Scientist: The target is Immunity protein 8 from Rhodobacterales: MDEVTLVKTRLQAGIWEGELYVPDTATDLPEIEVTYLDQPVQGHTLTEDPERDGVWFFRFVVPSEMINDGVQTFLMTERETGRVLNSLSMIAGEGLSEDIRAEMDLLRQELDLLKRAFRRHCVETGSH

The starting antibody Fv, numbered sequentially along each chain, is: VH: QVQLVQSGAEVKKPGSSVKVSCKASGGTFKNYYYHWVRQAPGQGLEWIGRILPRFGTANYNQKFKGRATITADKSTSTAYMELSSLRSEDTAVYYCARGSATSSGALDYWGQGTLVTVSS VL: QIQLTQSPSSLSASVGDRVTITCSASSSVRNIYWYQQKPGKAPKAWIYYTSSLYSGVPSRFSGSGSGTDYTLTISSLQPEDFATYYCQQHNKYSLTFGGGTKVEIK

All structures and binding changes here are computed, not measured.

How does the candidate with heavy Asn31 to Met and heavy Thr57 to Arg compare with the start?

Colleague: Its predicted affinity falls far short. In the parent sequence, heavy Asn31 hydrogen-bonds to target Glu48 and rests against target Trp56, while heavy Thr57 bonds to the backbone of target Thr27. Longer side chains may spoil these close fits, but the candidate has no reliable pose to show it.

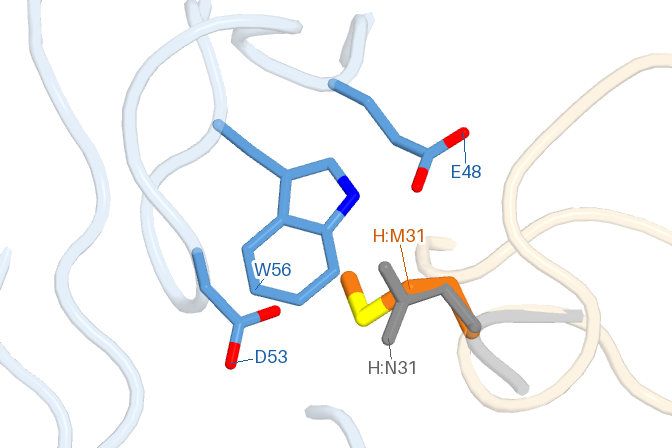
Heavy Asn31 to Met is overlaid on the parent pose, old side chain gray and new orange, with target Glu48, Asp53 and Trp56 in blue. These views use one predicted model apiece and draw its polar contacts as dashes; the text follows the consensus of the predictions, so the two can differ.

Scientist: True or false: heavy Asn31 to Val with heavy Leu52 to Trp strengthens binding.

Colleague: False; predicted binding gets much weaker, and the placement is uncertain. Valine's side chain cannot hydrogen-bond to target Glu48, and tryptophan may be too large where heavy Leu52 meets target Asp28 and Leu29.

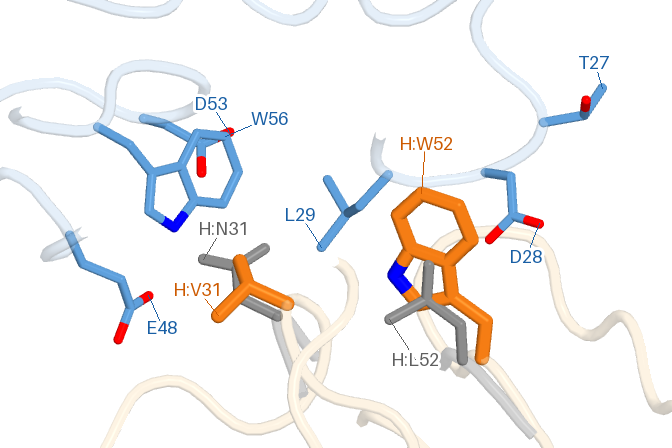
Heavy Leu52 to Trp and Asn31 to Val are overlaid near target Asp28, Leu29, Glu48 and Trp56.

Scientist: What happens with heavy Thr28 to Asn, light Tyr49 to Leu and light His90 to Trp?

Colleague: Modelled binding deteriorates sharply. Heavy Thr28 and light His90 originally hydrogen-bond to target Glu48 and Glu31 respectively, and light Tyr49 lies against target Gln42 and His44. With three patches altered and no dependable structure, the cause stays open.

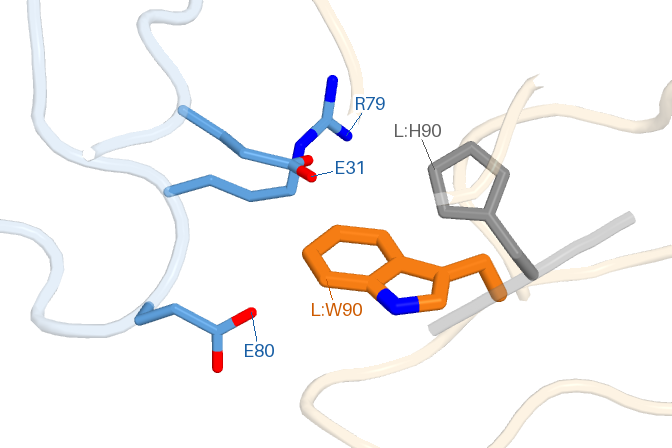
Light His90 to Trp appears with target Glu31, Arg79 and Glu80.

Scientist: With heavy Thr57 to Tyr, heavy Ser104 to Leu and light Tyr49 to Phe, does the antibody hold on as well?

Colleague: No, it is predicted to hold far less well, with no settled pose. Leucine lacks the hydroxyl that heavy Ser104 offers target Glu31, and tyrosine may crowd target Thr27. Phenylalanine keeps the ring at light 49, though that does not prove it harmless.

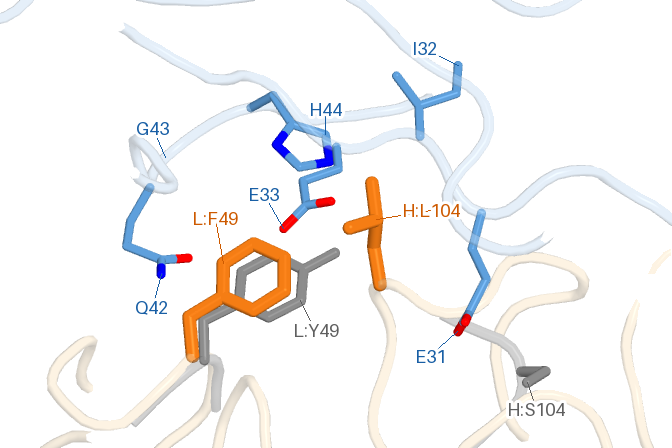
Heavy Ser104 to Leu and light Tyr49 to Phe are overlaid near target Glu31, Gln42 and His44.

Scientist: What do heavy Tyr33 to Phe, heavy Arg54 to Thr and light Asn31 to Ser do to affinity?

Colleague: They leave predicted affinity about level, and the parent sequence stays. Heavy 33 loses hydrogen bonds to target Asp28 and Leu29, heavy 54 its salt bridge to target Asp53, and light 31 a glancing contact with target Gln42. However, the antibody docks differently, with heavy Phe33 against target Leu75, so those bonds may still matter in the original pose.

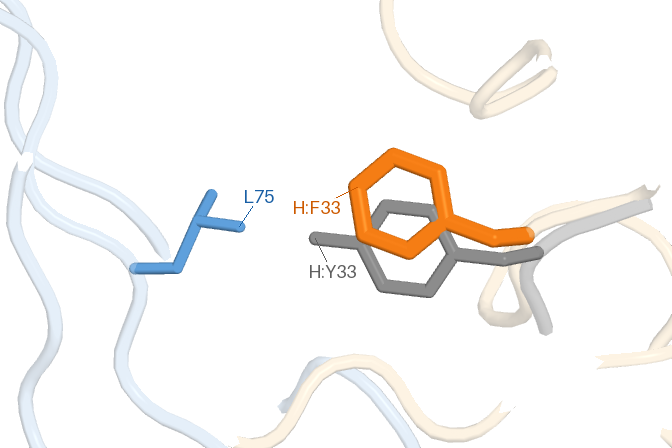
Heavy Tyr33 to Phe appears beside target Leu75, with the parent laid onto the new pose.

Scientist: What do heavy Tyr32 to Arg and heavy Phe55 to Asp do to the strength of the complex?

Colleague: They weaken it greatly in the prediction, leaving the geometry unclear. Heavy Tyr32 normally hydrogen-bonds to target Glu48, and heavy Phe55 covers target Val22, Ala26, Thr27 and Asp28. Aspartate would trade that broad nonpolar surface for a negative charge beside another, plausibly a poor exchange.

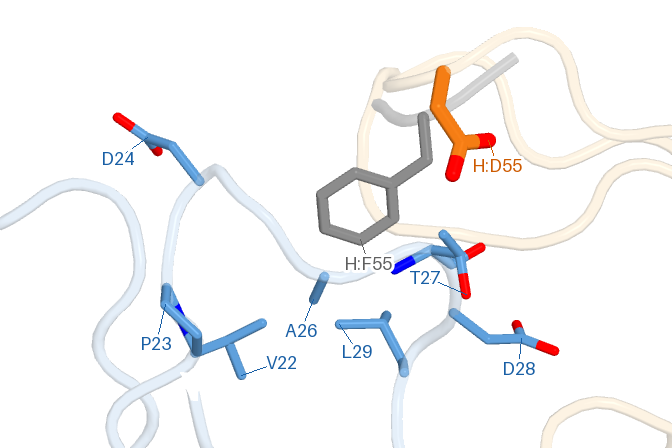
Heavy Phe55 to Asp is overlaid near target Val22, Ala26, Thr27 and Asp28.

Scientist: How does a candidate with heavy Phe55 to Lys, Ala101 to Tyr and Gly105 to His compare with the parent sequence?

Colleague: It falls far below in computed affinity and cannot be placed confidently. Lysine might suit the acidic surroundings, but it sacrifices the ring. Heavy Ala101 and Gly105 only graze target Leu46 and Glu31 respectively, yet may lack room for large replacements.

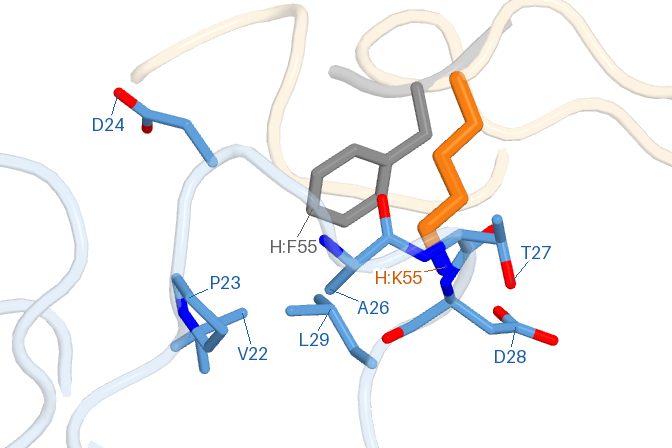
Heavy Phe55 to Lys is overlaid near target Val22, Asp24, Ala26 and Asp28.

Scientist: True or false: heavy Thr57 to Gly with heavy Ala58 to Thr strengthens binding.

Colleague: False; modelled binding is much weaker. Glycine removes the side chain lying against target Thr27 and may loosen the loop, whereas heavy Ala58 has no consistent target contact. That points tentatively to glycine, though no trustworthy pose emerges.

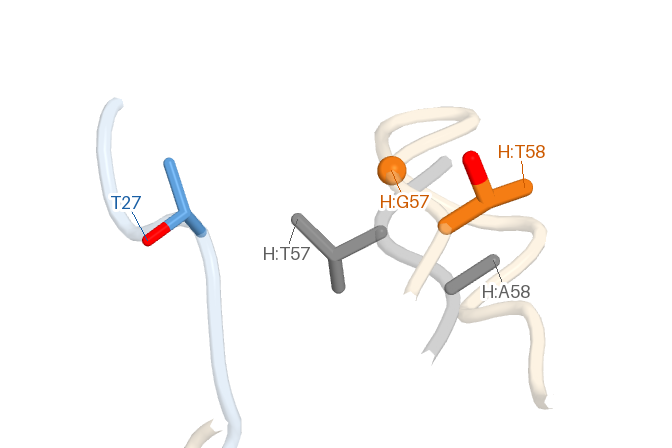
Heavy Thr57 to Gly and Ala58 to Thr appear with target Thr27.

Scientist: What happens when the antibody carries heavy Asn31 to His, Tyr32 to Asn and Phe55 to Met?

Colleague: Binding is expected to deteriorate badly. Two hydrogen-bond partners of target Glu48 change together, and the flat ring by target Val22 and Ala26 becomes a flexible chain. Similar polarity may not make up for altered shape, although the new contacts are uncertain.

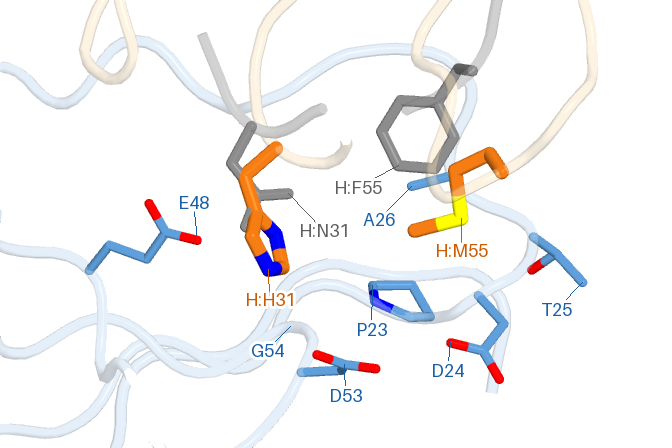
Heavy Phe55 to Met and Asn31 to His appear with target Asp24, Ala26, Glu48 and Asp53.

Scientist: Does it hold on as well with heavy Gly105 to Asn and light Arg30 to Asn?

Colleague: No, its predicted hold is far poorer, with no clear docking. Light Arg30 sits near the like charge of target Arg79, but also packs against it and forms a salt bridge with target Glu33. Losing those contacts may outweigh any relief from repulsion, and replacing heavy Gly105 could strain its loop.

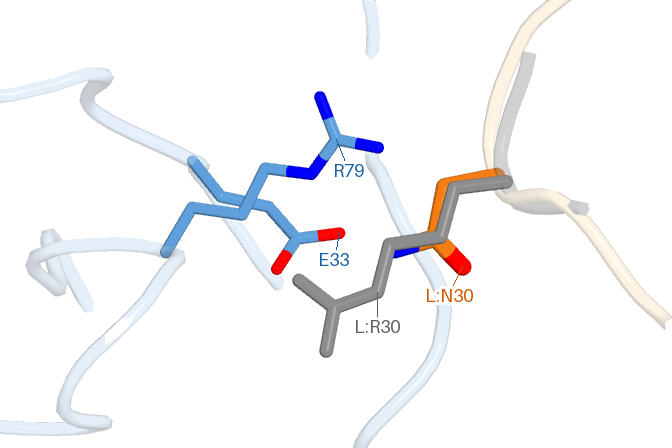
Light Arg30 to Asn is overlaid near target Glu33 and Arg79.

Scientist: What do heavy Tyr33 to Arg and heavy Ala58 to Thr do to affinity?

Colleague: They raise predicted affinity, and both enter the parent sequence. Heavy Arg33 turns the hydrogen bond with target Asp28 into a salt bridge and keeps the bond to the backbone of target Leu29. Heavy Thr58 makes no lasting contact, so charge pairing is the likelier, though unisolated, cause. Meanwhile, target Glu48 gains a salt bridge with heavy Arg54 and loses hydrogen bonds from heavy Thr28 and Tyr32.

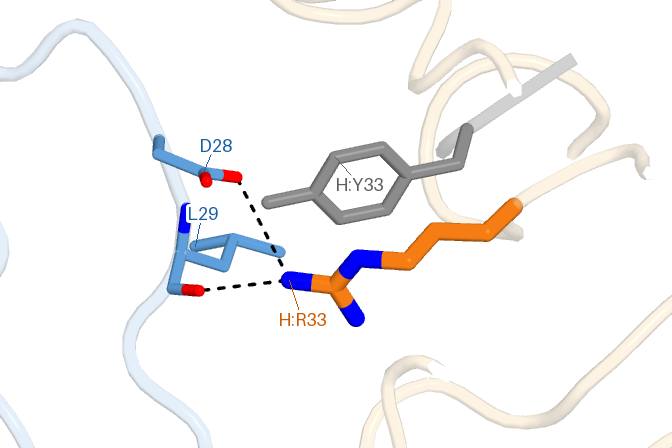
Heavy Tyr33 to Arg appears with target Asp28 and Leu29.

Scientist: What do heavy Ala101 to Ile and light His90 to Met do to the complex?

Colleague: They weaken the modelled complex severely and leave its arrangement unresolved. In the parent sequence, light His90 hydrogen-bonds to target Glu31 and Arg79, a role methionine's side chain fills poorly. Branched isoleucine may also crowd target Leu46 and Trp56, which the alanine just brushes.

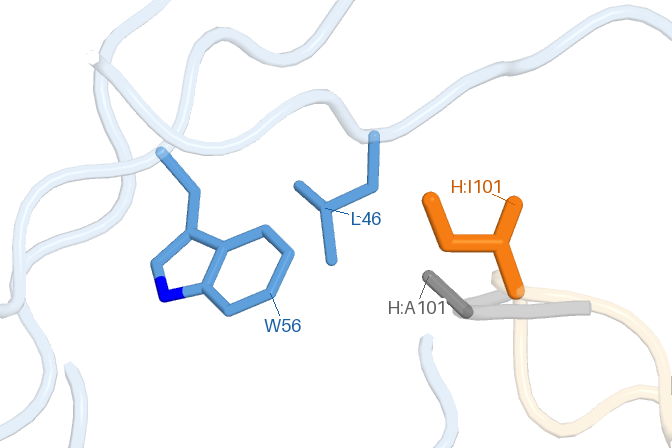
Heavy Ala101 to Ile is overlaid near target Leu46 and Trp56.

Scientist: How does heavy Phe55 to Asp with heavy Thr102 to Leu compare?

Colleague: It trails the parent sequence badly in predicted affinity, without a credible pose. Aspartate again removes the ring and may repel target Asp28. Leucine could also fit poorly where the smaller heavy Thr102 lies along target His44, Thr45 and Leu46, on a strand.

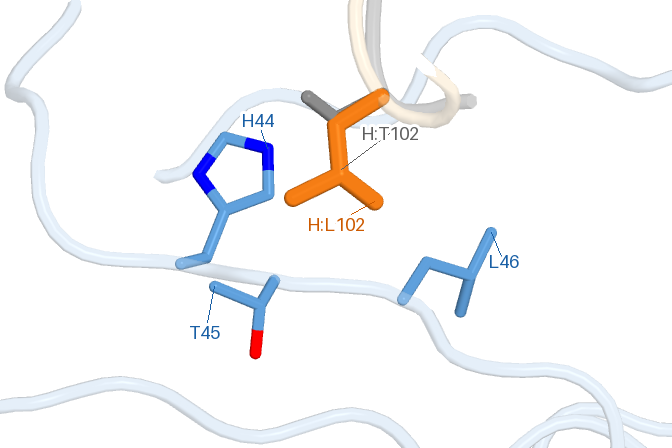
Heavy Thr102 to Leu is overlaid near target His44, Thr45 and Leu46.

Scientist: True or false: heavy Ser104 to Asp with light Lys92 to Phe strengthens binding.

Colleague: True, predicted binding improves, and both carry forward. The local contacts do not explain why: heavy Asp104 gives up the hydrogen bonds to target Glu31, and light Phe92 still rests against target Glu80 but loses a backbone hydrogen bond. Shifts elsewhere may contribute. Heavy Thr28 and Asn31 regain contacts with target Glu48, and heavy Phe55 with target Val22, although others go, including heavy Arg54's bridge to target Glu48.

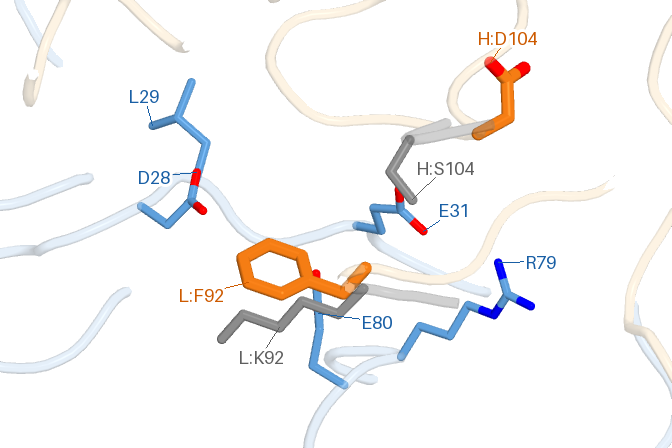
Light Lys92 to Phe and heavy Ser104 to Asp appear with target Glu31, Arg79 and Glu80.

Scientist: What happens with heavy Leu52 to Ile and heavy Phe55 to Met?

Colleague: Computed binding drops steeply, and no convincing pose remains. Both original residues press against target Asp28 and Leu29. The replacements are still hydrophobic, which suggests that this target loop needs a particular shape too.

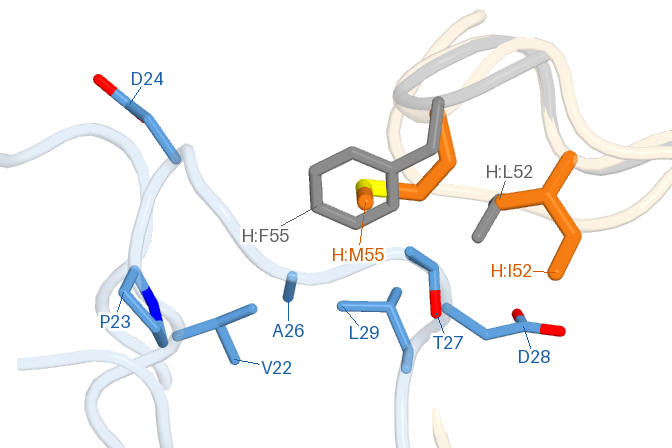
Heavy Phe55 to Met and Leu52 to Ile are overlaid near target Val22, Ala26, Asp28 and Leu29.

Scientist: With heavy Arg33 to Tyr, heavy Asp104 to Pro and light Asn31 to Tyr, does it hold on as well?

Colleague: Yes, even better by prediction, so this becomes the parent sequence. Light Tyr31 exchanges a hydrogen bond to target Gln42 for one to target Glu33, and lies against target Pro40 and Arg79. Heavy Pro104 rests on target Glu31, removing a nearby negative charge, while heavy Thr102 and Ser103 gain hydrogen bonds to the target's Leu46 backbone and Glu31 respectively. Together these may outweigh heavy Tyr33 keeping only a hydrogen bond to target Asp28.

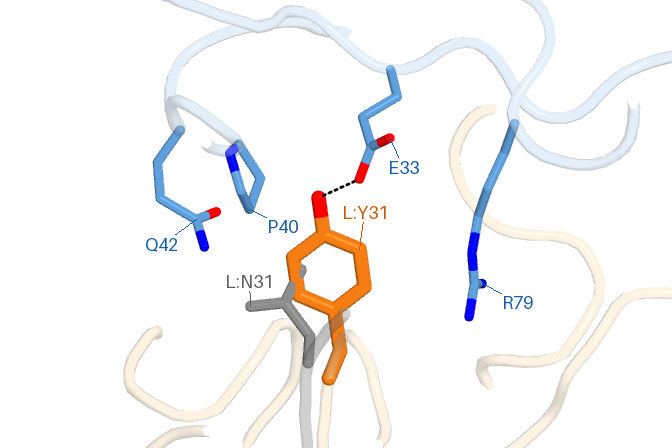
Light Asn31 to Tyr appears with target Glu33, Pro40, Gln42 and Arg79.

Scientist: Which candidate is best overall?

Colleague: That last one, predicted to bind far better than the start. It retains heavy Ala58 to Thr, heavy Ser104 to Pro, light Asn31 to Tyr and light Lys92 to Phe.

Its sequence is: VH: QVQLVQSGAEVKKPGSSVKVSCKASGGTFKNYYYHWVRQAPGQGLEWIGRILPRFGTTNYNQKFKGRATITADKSTSTAYMELSSLRSEDTAVYYCARGSATSPGALDYWGQGTLVTVSS VL: QIQLTQSPSSLSASVGDRVTITCSASSSVRYIYWYQQKPGKAPKAWIYYTSSLYSGVPSRFSGSGSGTDYTLTISSLQPEDFATYYCQQHNFYSLTFGGGTKVEIK

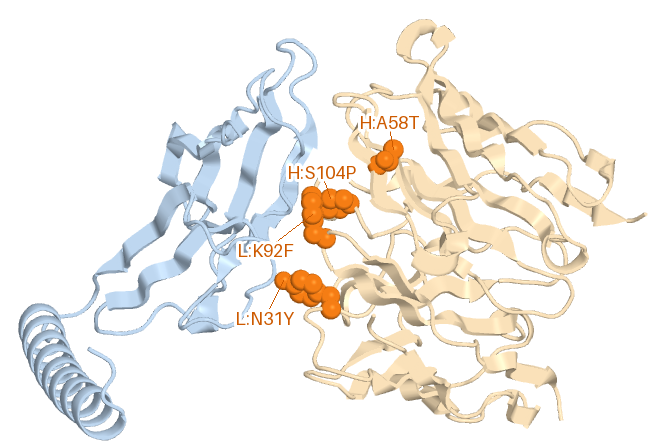
The final complex shows the target pale blue, the binder pale orange and side chains that differ from the start as orange spheres.

Scientist: What does this target want from a binder?

Colleague: The predictions favor hydrogen-bond donors and positive charges facing its acidic residues: heavy Thr28, Asn31 and Tyr32 at target Glu48, heavy Lys30 and Arg54 at target Asp53, tyrosine or arginine at heavy 33 for target Asp28, and light Arg30 at target Glu33.

They also favor closely fitted packing, with heavy Leu52, Phe55 and Thr57 on the target loop from Val22 to Leu29, heavy Pro104 against target Glu31, and aromatic rings at light 31, 49 and 92.

They disfavor candidates that replace heavy Asn31, Leu52, Phe55 or Thr57, alter light Arg30 or His90, or enlarge heavy Ala101, Thr102 or Gly105. Because every replacement comes in combination, each preference remains an inference.